Side-chain changes in a minibinder against a phage integrase SAM-like domain

Target sequence: MYDVSFLELVSRYAADKHLRPKSVSTYTAVVRLFRRYLGHEAYPSMVTRPMVIEWRTSIIRTPARPDGITEASWNNYVRHLKALYNFGIKHQLIACSHNPFLEVSVKQPKAPKKSLQPLQR

Starting binder sequence: MTEEEKRYYSEEIRKLYESKGIKVRRVIFLEHNGEELVFVFFDGGAKNYKLKDMKEEIKKFQQ

The two are predicted to dock like this:
């Protein structure tokens, strides 16, 4: 069973999906942010859902942390990392069978009530 | 590790870092490739350790 590094996972994913350079750059940047948070020696198979939630808690903008990232930015990080994990698990590049980025996105604030939608039932 | 052991070592790790003036946000235990590891989460990130090495640091601190 393999257990590739985060950067190798990006490299393998980019090659498999024939990603354009800008997309490779984006995946790489997101991975580097997460690696910096976890520590350089962390491998993808070490990551648990509680660790992901702790990362979310530490970086998302709140009144106590006004320089944190937006919920939209968090959801974008999750999208990229979820895709890498799905790929890594599918191709047996990660020594775990679960994706720790499942169901960790946050709901964005709703539009003001003056932007009404019809009720649907 | 049992949940009691996790609770015990989490508290001892918190005491160790608090003695150095460092706040611990969370402690997470896991096994990776047959090695028991512990991740200690701080305000700015995390550090991971072999559980046996952390146990030795706790032992030294308790003395």
């Amino acid at each position: 069973m393999y257990d590739v590094s985060f950067l190798e996972l990006v490299s393998r994913y980019a090659a498999d999906k024939h990603l354009r350079p800008k997309s490779v750059s984006t995946y790489t940047a997101v991975v580097r942010l997460f690696r910096r948070y976890l520590g350089h020696e962390a491998y993808p198979s070490m990551v648990t859902r509680p660790m992901v939630i702790e990362w979310r808690t530490s970086i998302i903008r709140t009144p106590a942390r006004p320089d944190g990232i937006t919920e939209a930015s968090w959801n974008n990080y999750v999208r990229h990392l979820k895709a890498l994990y799905n790929f890594g698990i599918k191709h047996q590049l990660i020594a775990c069978s679960h994706n720790p980025f499942l169901e960790v996105s946050v709901k964005q604030p709703k539009a003001p009530k003056k932007s009404l939608q019809p009720l649907q039932r | 590790m049992t949940e009691e052991e996790k609770r015990y070592y989490s508290e001892e790790i918190r005491k160790l870092y608090e003695s150095k003036g460092i706040k611990v946000r969370r402690v997470i235990f896991l096994e990776h490739n047959g090695e028991e590891l512990v991740f200690v989460f701080f305000d700015g990130g995390a550090k991971n350790y072999k559980l046996k090495d952390m146990k030795e640091e706790i032992k030294k601190f308790q003395q």

The target came from a phage integrase SAM-like domain-containing protein of Chromohalobacter beijerinckii. The site combined helical residues, including Y37, L38, S45, M46, P50, M51 and E54, with loop residues such as D3, E41, A42 and Y43. All structures and binding effects described here were model predictions, not experimental findings.

The 63-residue binder met this site with three strands. On the first, R25 formed a salt bridge with target E54, I28 and L30 lay against target M51 and nearby residues, and H32 hydrogen-bonded to target S45. The second carried F39 and F41, both touching target M51. On the third, A46 made a backbone-to-backbone hydrogen bond with target Y37. Each candidate was built on, and compared with, the best design so far, called the template. All changes were to the binder.

The first candidate was F41K/N48I. Binder F41 had rested on target Y37, M51 and E54, while N48 on the third strand only grazed target L38 and E41. Predicted affinity decreased, and no reliable bound structure emerged. Trading an aromatic ring for a charged chain probably cost nonpolar contact, although the two changes could not be separated.

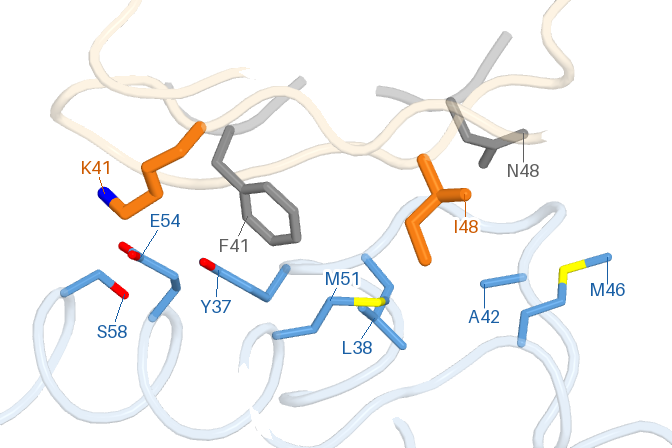
F41K/N48I near target Y37, L38, M46, M51 and E54, with old side chains in gray, new ones in orange and target residues in blue. Throughout, dashed lines are the polar contacts of just the one model drawn; a bond that most other predictions lack is treated as absent in the text.

G45R put a long, charged side chain on a loop glycine that had brushed target Y37. The change was predicted to be advantageous and entered the template. R45 made only the same faint contact with Y37, so the contacts did not explain the gain.

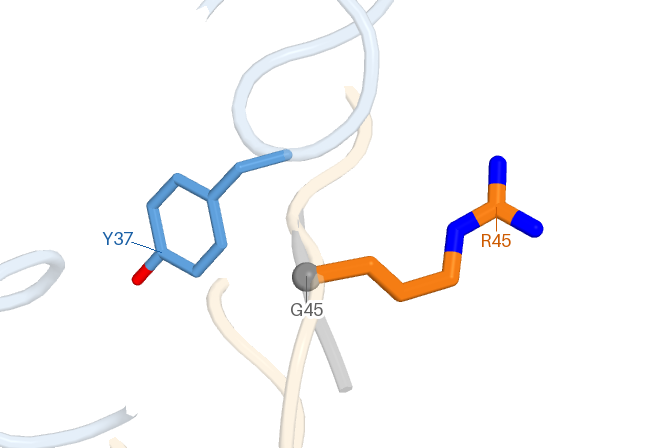
G45R beside target Y37.

N48M replaced the asparagine at the fringe of target L38, E41 and A42. This candidate was expected to be a stronger binder and became the template, now carrying G45R/N48M. Binder M48 settled against target M46. A flexible, nonpolar methionine probably reached and covered surface that the shorter, polar asparagine could not.

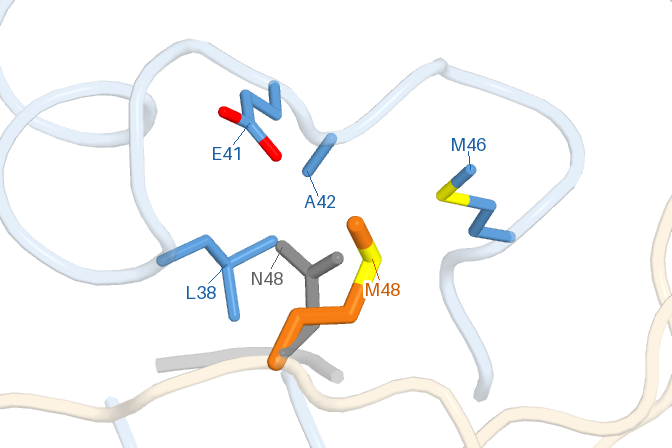
N48M with target L38, E41, A42 and M46.

In the template, binder H32 hydrogen-bonded to target D3 and S45 and leaned on target M46. H32E was predicted to weaken binding greatly, and the complex could not be modelled with confidence. Glutamate offered neither a ring nor a side-chain hydrogen-bond donor, and its negative charge was likely repelled by D3.

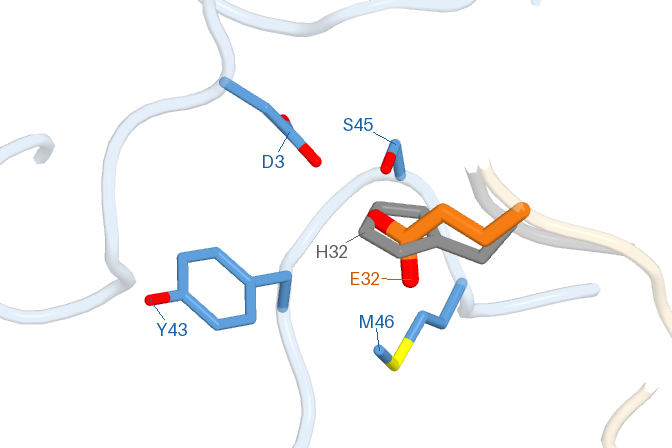
H32E laid onto the earlier design's pose, near target D3, Y43, S45 and M46.

F39W enlarged the second-strand ring that sat among target L38, A42, M46 and M51. Predicted affinity fell sharply. W39 touched the same residues, while binder F41 lost its contact with target L38 and binder A46 gained side-by-side contact with target Y37. The bulkier indole may have disturbed the neighboring fit, but these modest shifts did not fully account for so large a loss.

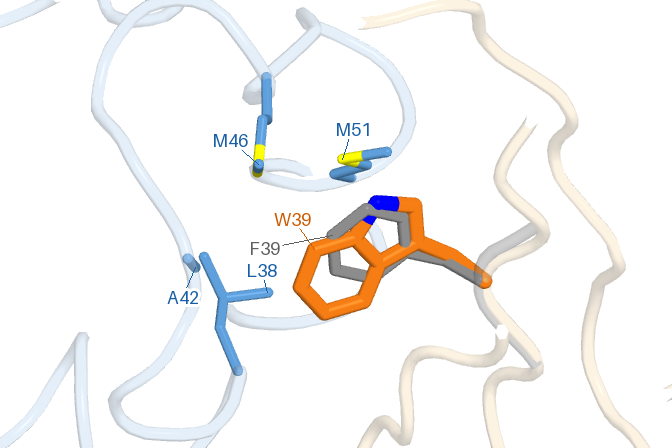
F39W among target L38, A42, M46 and M51.

Binder I28, on the first strand, lay against target P50 and M51. I28T was predicted to be very damaging, with no dependable pose. Threonine kept the branching of isoleucine but was shorter and carried a hydroxyl, presumably a poor match for the nonpolar surfaces of proline and methionine.

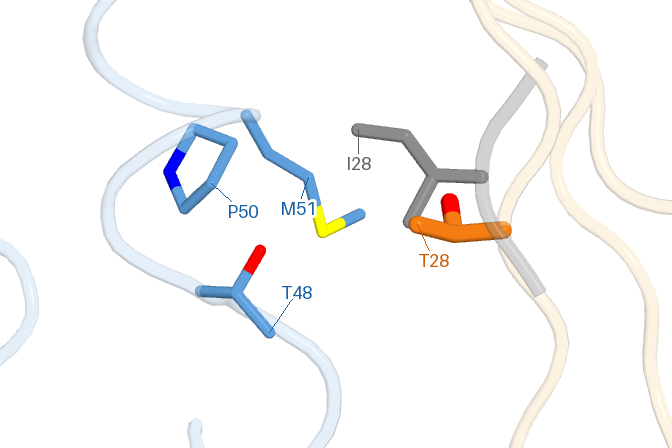
I28T near target T48, P50 and M51.

F39I put a branched aliphatic side chain in place of the ring contacting target L38, A42, M46 and M51. The candidate was expected to be a much weaker binder, and its placement on the target was uncertain. Hydrophobicity alone seemed insufficient here, perhaps because isoleucine lacked the reach and flat face of phenylalanine.

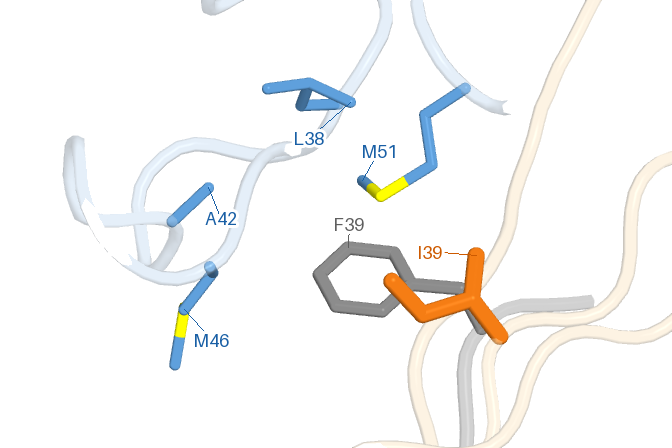
F39I with target L38, A42, M46 and M51.

F39Q/D43Y changed the same ring together with a binder loop aspartate that had no consistent contact with the target. Predicted affinity decreased steeply, and no convincing complex formed. Given the earlier results at position 39, a polar amide among the target's nonpolar side chains was the likelier cause. The effect of D43Y alone remained unknown.

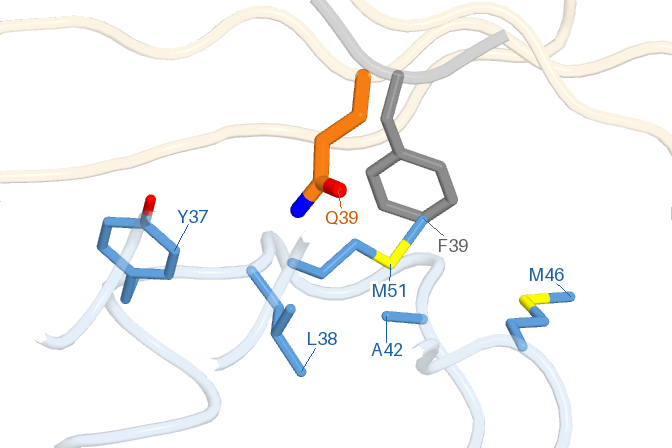
F39Q near target Y37, L38, A42, M46 and M51.

In R26E/R45Y, one binder arginine had lain against target E54 on the first strand and the other had skimmed target Y37 from the loop. The pair was predicted to weaken binding severely and gave no trustworthy pose. A glutamate beside E54 plausibly introduced charge repulsion, but the candidate also gave up the previously favorable R45, so either change could have contributed.

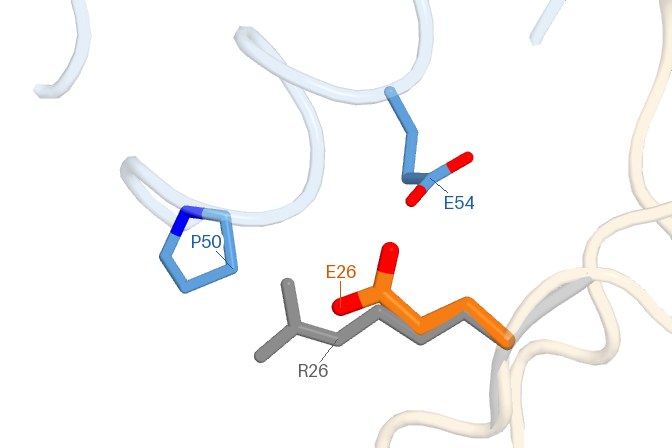
R26E laid onto the earlier design's pose, near target P50 and E54.

F41K/G44K introduced two lysines. Binder F41 had been in contact with target Y37, L38, M51 and E54, and loop residue G44 had lightly touched target Y37 and S58. A large decrease in affinity was predicted, with no well-defined binding mode. Both candidates containing F41K had now lost ground, suggesting that a positive charge near E54 could not make up for the ring, though neither isolated that change.

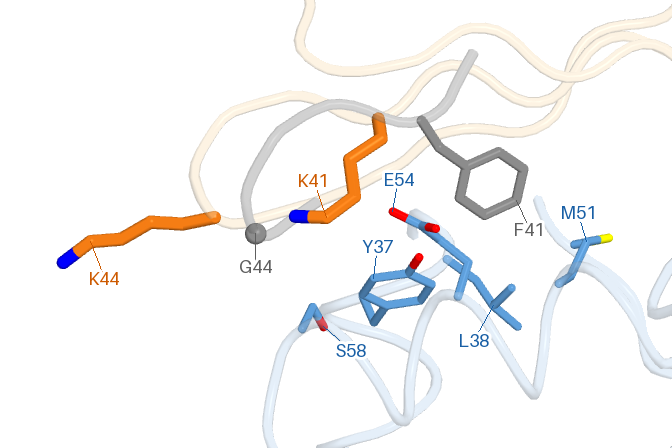
F41K/G44K with target Y37, L38, M51, E54 and S58.

F39N placed a short amide in the space bordered by target L38, A42, M46 and M51. It was predicted to be highly damaging, and the binder found no reliable position. Asparagine probably left the space underfilled while burying polar atoms. With larger, aliphatic and polar replacements all faring poorly, this spot appeared to select for the size and shape of phenylalanine.

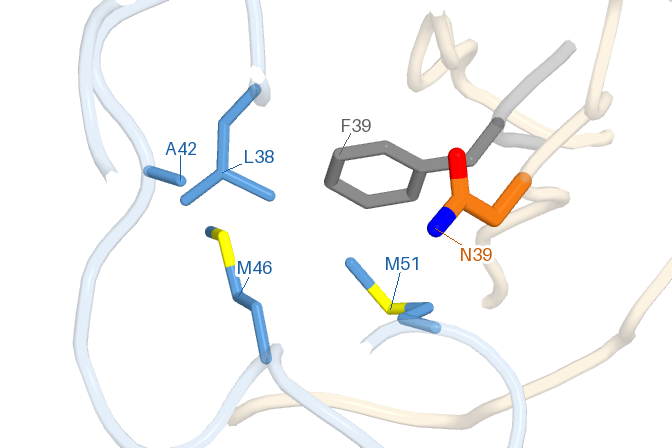
F39N among target L38, A42, M46 and M51.

H32Y exchanged the histidine that hydrogen-bonded to target D3 and S45 and touched target M46. Predicted affinity increased, and the template became H32Y/G45R/N48M. Y32 gave up the bond to S45 but kept one to D3, and it pressed against both D3 and M46. Tyrosine likely suited this mixed surface by combining a larger ring with a hydroxyl able to donate to a carboxylate.

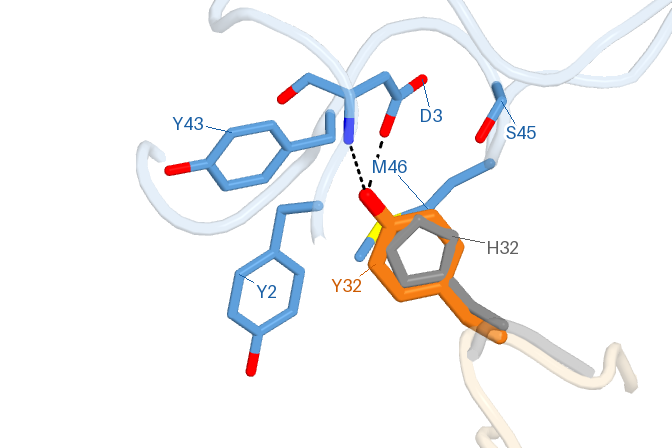
H32Y near target Y2, D3, Y43, S45 and M46.

F41M substituted a flexible nonpolar chain for the ring spanning target Y37, L38, M51 and E54. The result was expected to be a far weaker binder, and its bound structure was unresolved. This single change showed that F41 mattered in its own right in the predictions. A broad, rigid ring probably covered the patch in a way that neither methionine nor lysine could.

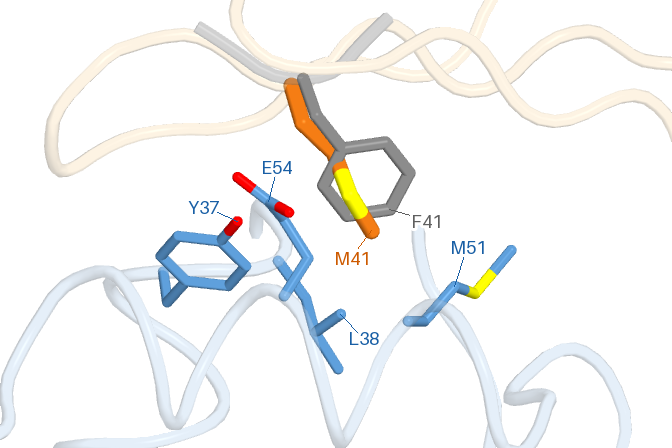
F41M with target Y37, L38, M51 and E54.

Y32E/R45Y altered the binder tyrosine that hydrogen-bonded to target D3 and rested on D3 and M46, along with the arginine at the edge of target R36 and Y37. Binding was predicted to weaken drastically, with no credible pose. Glutamate at position 32 had already been damaging alone, so repulsion from D3 and loss of the ring could have sufficed. R45Y again could not be judged separately.

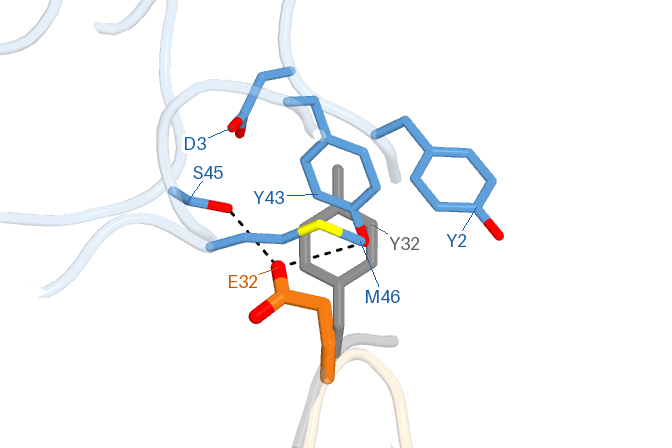
Y32E near target Y2, D3, Y43, S45 and M46.

Y32F removed only the hydroxyl from the residue contacting target D3 and M46. Predicted affinity dropped markedly. F32 lay against target S45 and M46 but no longer engaged D3. Elsewhere, binder F39 lost contact with target M46, and binder R26 gained a salt bridge to target E54. Since histidine and tyrosine could both donate a hydrogen bond while phenylalanine and glutamate could not, a polar link to the target seemed to matter as well as the ring.

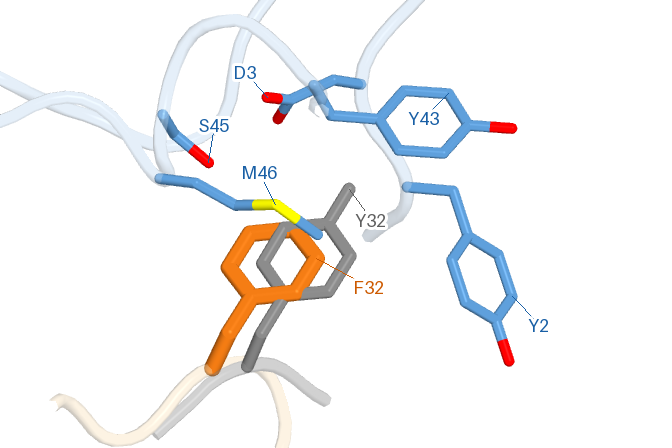
Y32F with target Y2, D3, Y43, S45 and M46.

I28P put proline into the first strand, where isoleucine had covered target P50 and M51. The change was predicted to be severely damaging, and the model offered no firm placement. Proline lacks a backbone NH and fits poorly within most strands, so it may have distorted the sheet as well as removing the isoleucine's reach.

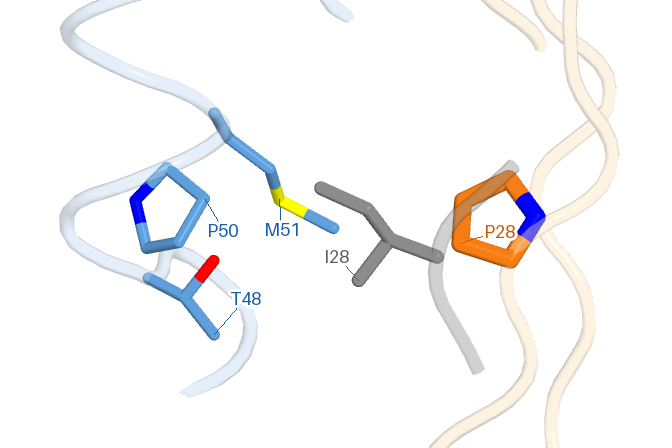
I28P near target T48, P50 and M51.

I28V shortened the same side chain, against target P50 and M51, by one carbon. This candidate was expected to bind much more weakly. V28 retained M51 but lost P50, and binder F39 lost target L38 and A42. A new salt bridge between binder R26 and target E54 did not compensate. As valine was nonpolar and well suited to a strand, the full length of isoleucine appeared to matter, perhaps also for seating F39.

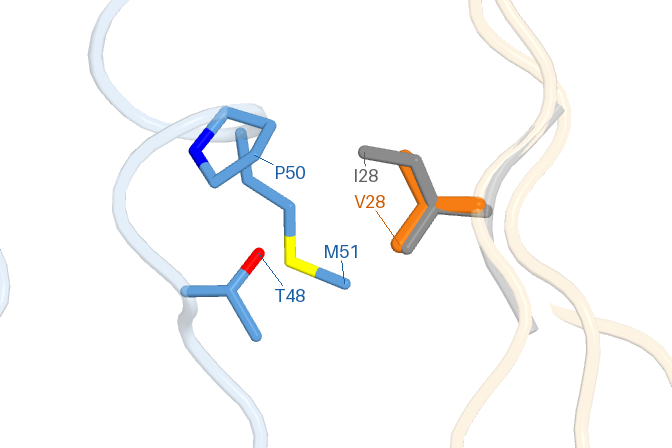
I28V with target T48, P50 and M51.

N33Q/G44L changed two binder loop residues. N33 had hydrogen-bonded to the backbone of target M1, and G44 had made glancing contact with target Y37 and S58. The combination was predicted to strengthen binding and became the template. Q33 had no persistent target contact, while L44 lightly touched target Y37, S58 and now R65. Leucine may have added some cover at the rim, but the contacts explained little, and neither change could be credited alone.

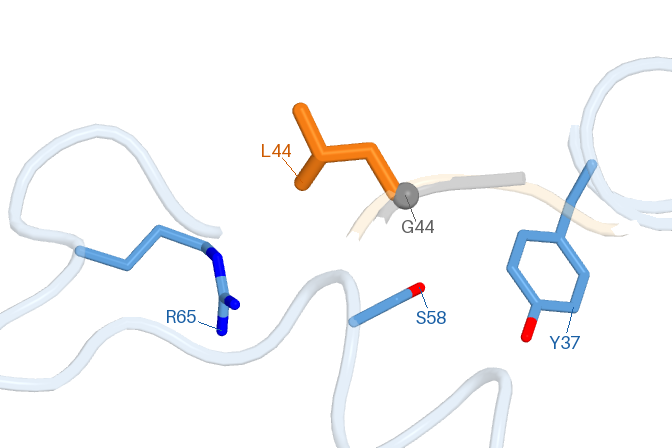
G44L near target Y37, S58 and R65.

That candidate, carrying H32Y/N33Q/G44L/G45R/N48M, was the best design overall. It was expected to be a much stronger binder than the starting design, and its interface was modelled with confidence.

Final binder sequence: MTEEEKRYYSEEIRKLYESKGIKVRRVIFLEYQGEELVFVFFDLRAKMYKLKDMKEEIKKFQQ

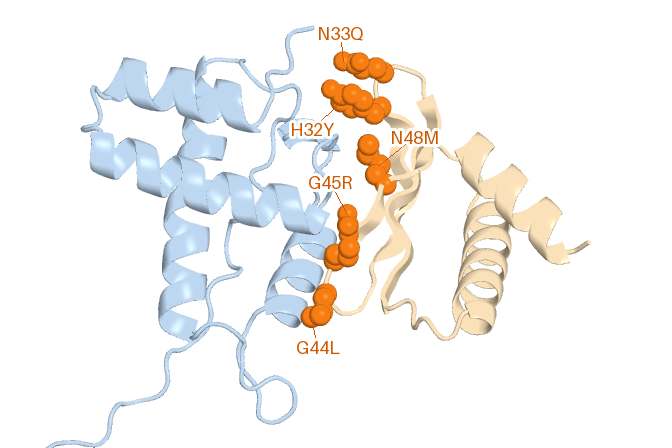
The whole final complex, with the target in pale blue, the binder in pale orange and the side chains that differ from the start as orange spheres.

The predictions favored a closely fitted nonpolar core over target L38, M46, P50 and M51. Binder position 28 needed isoleucine to span target P50 and M51. Position 39 needed phenylalanine among target L38, A42, M46 and M51, and position 41 needed another against target Y37, L38, M51 and E54. Methionine was preferred to asparagine at position 48, where it finally touched target E41 and M46. Binder L30 and L37 also covered target M46, and binder A46 kept its backbone bond to target Y37, although these positions were never varied.

Around the core, the predictions favored partners for the target's acidic residues. Tyrosine did best at binder position 32, hydrogen-bonding to target D3 while lying against D3, Y43 and M46. Binder R25 and R26 stayed at target E54, with R25 forming the salt bridge. In the loops, R45 and the Q33/L44 pair were favored for less clear reasons. The choices to avoid were smaller, polar or differently shaped side chains at binder positions 28, 39 and 41, tryptophan at 39, proline at 28, and a ring without a hydrogen-bond donor at 32. Negative charge was disfavored facing target D3 and, less certainly, facing target E54.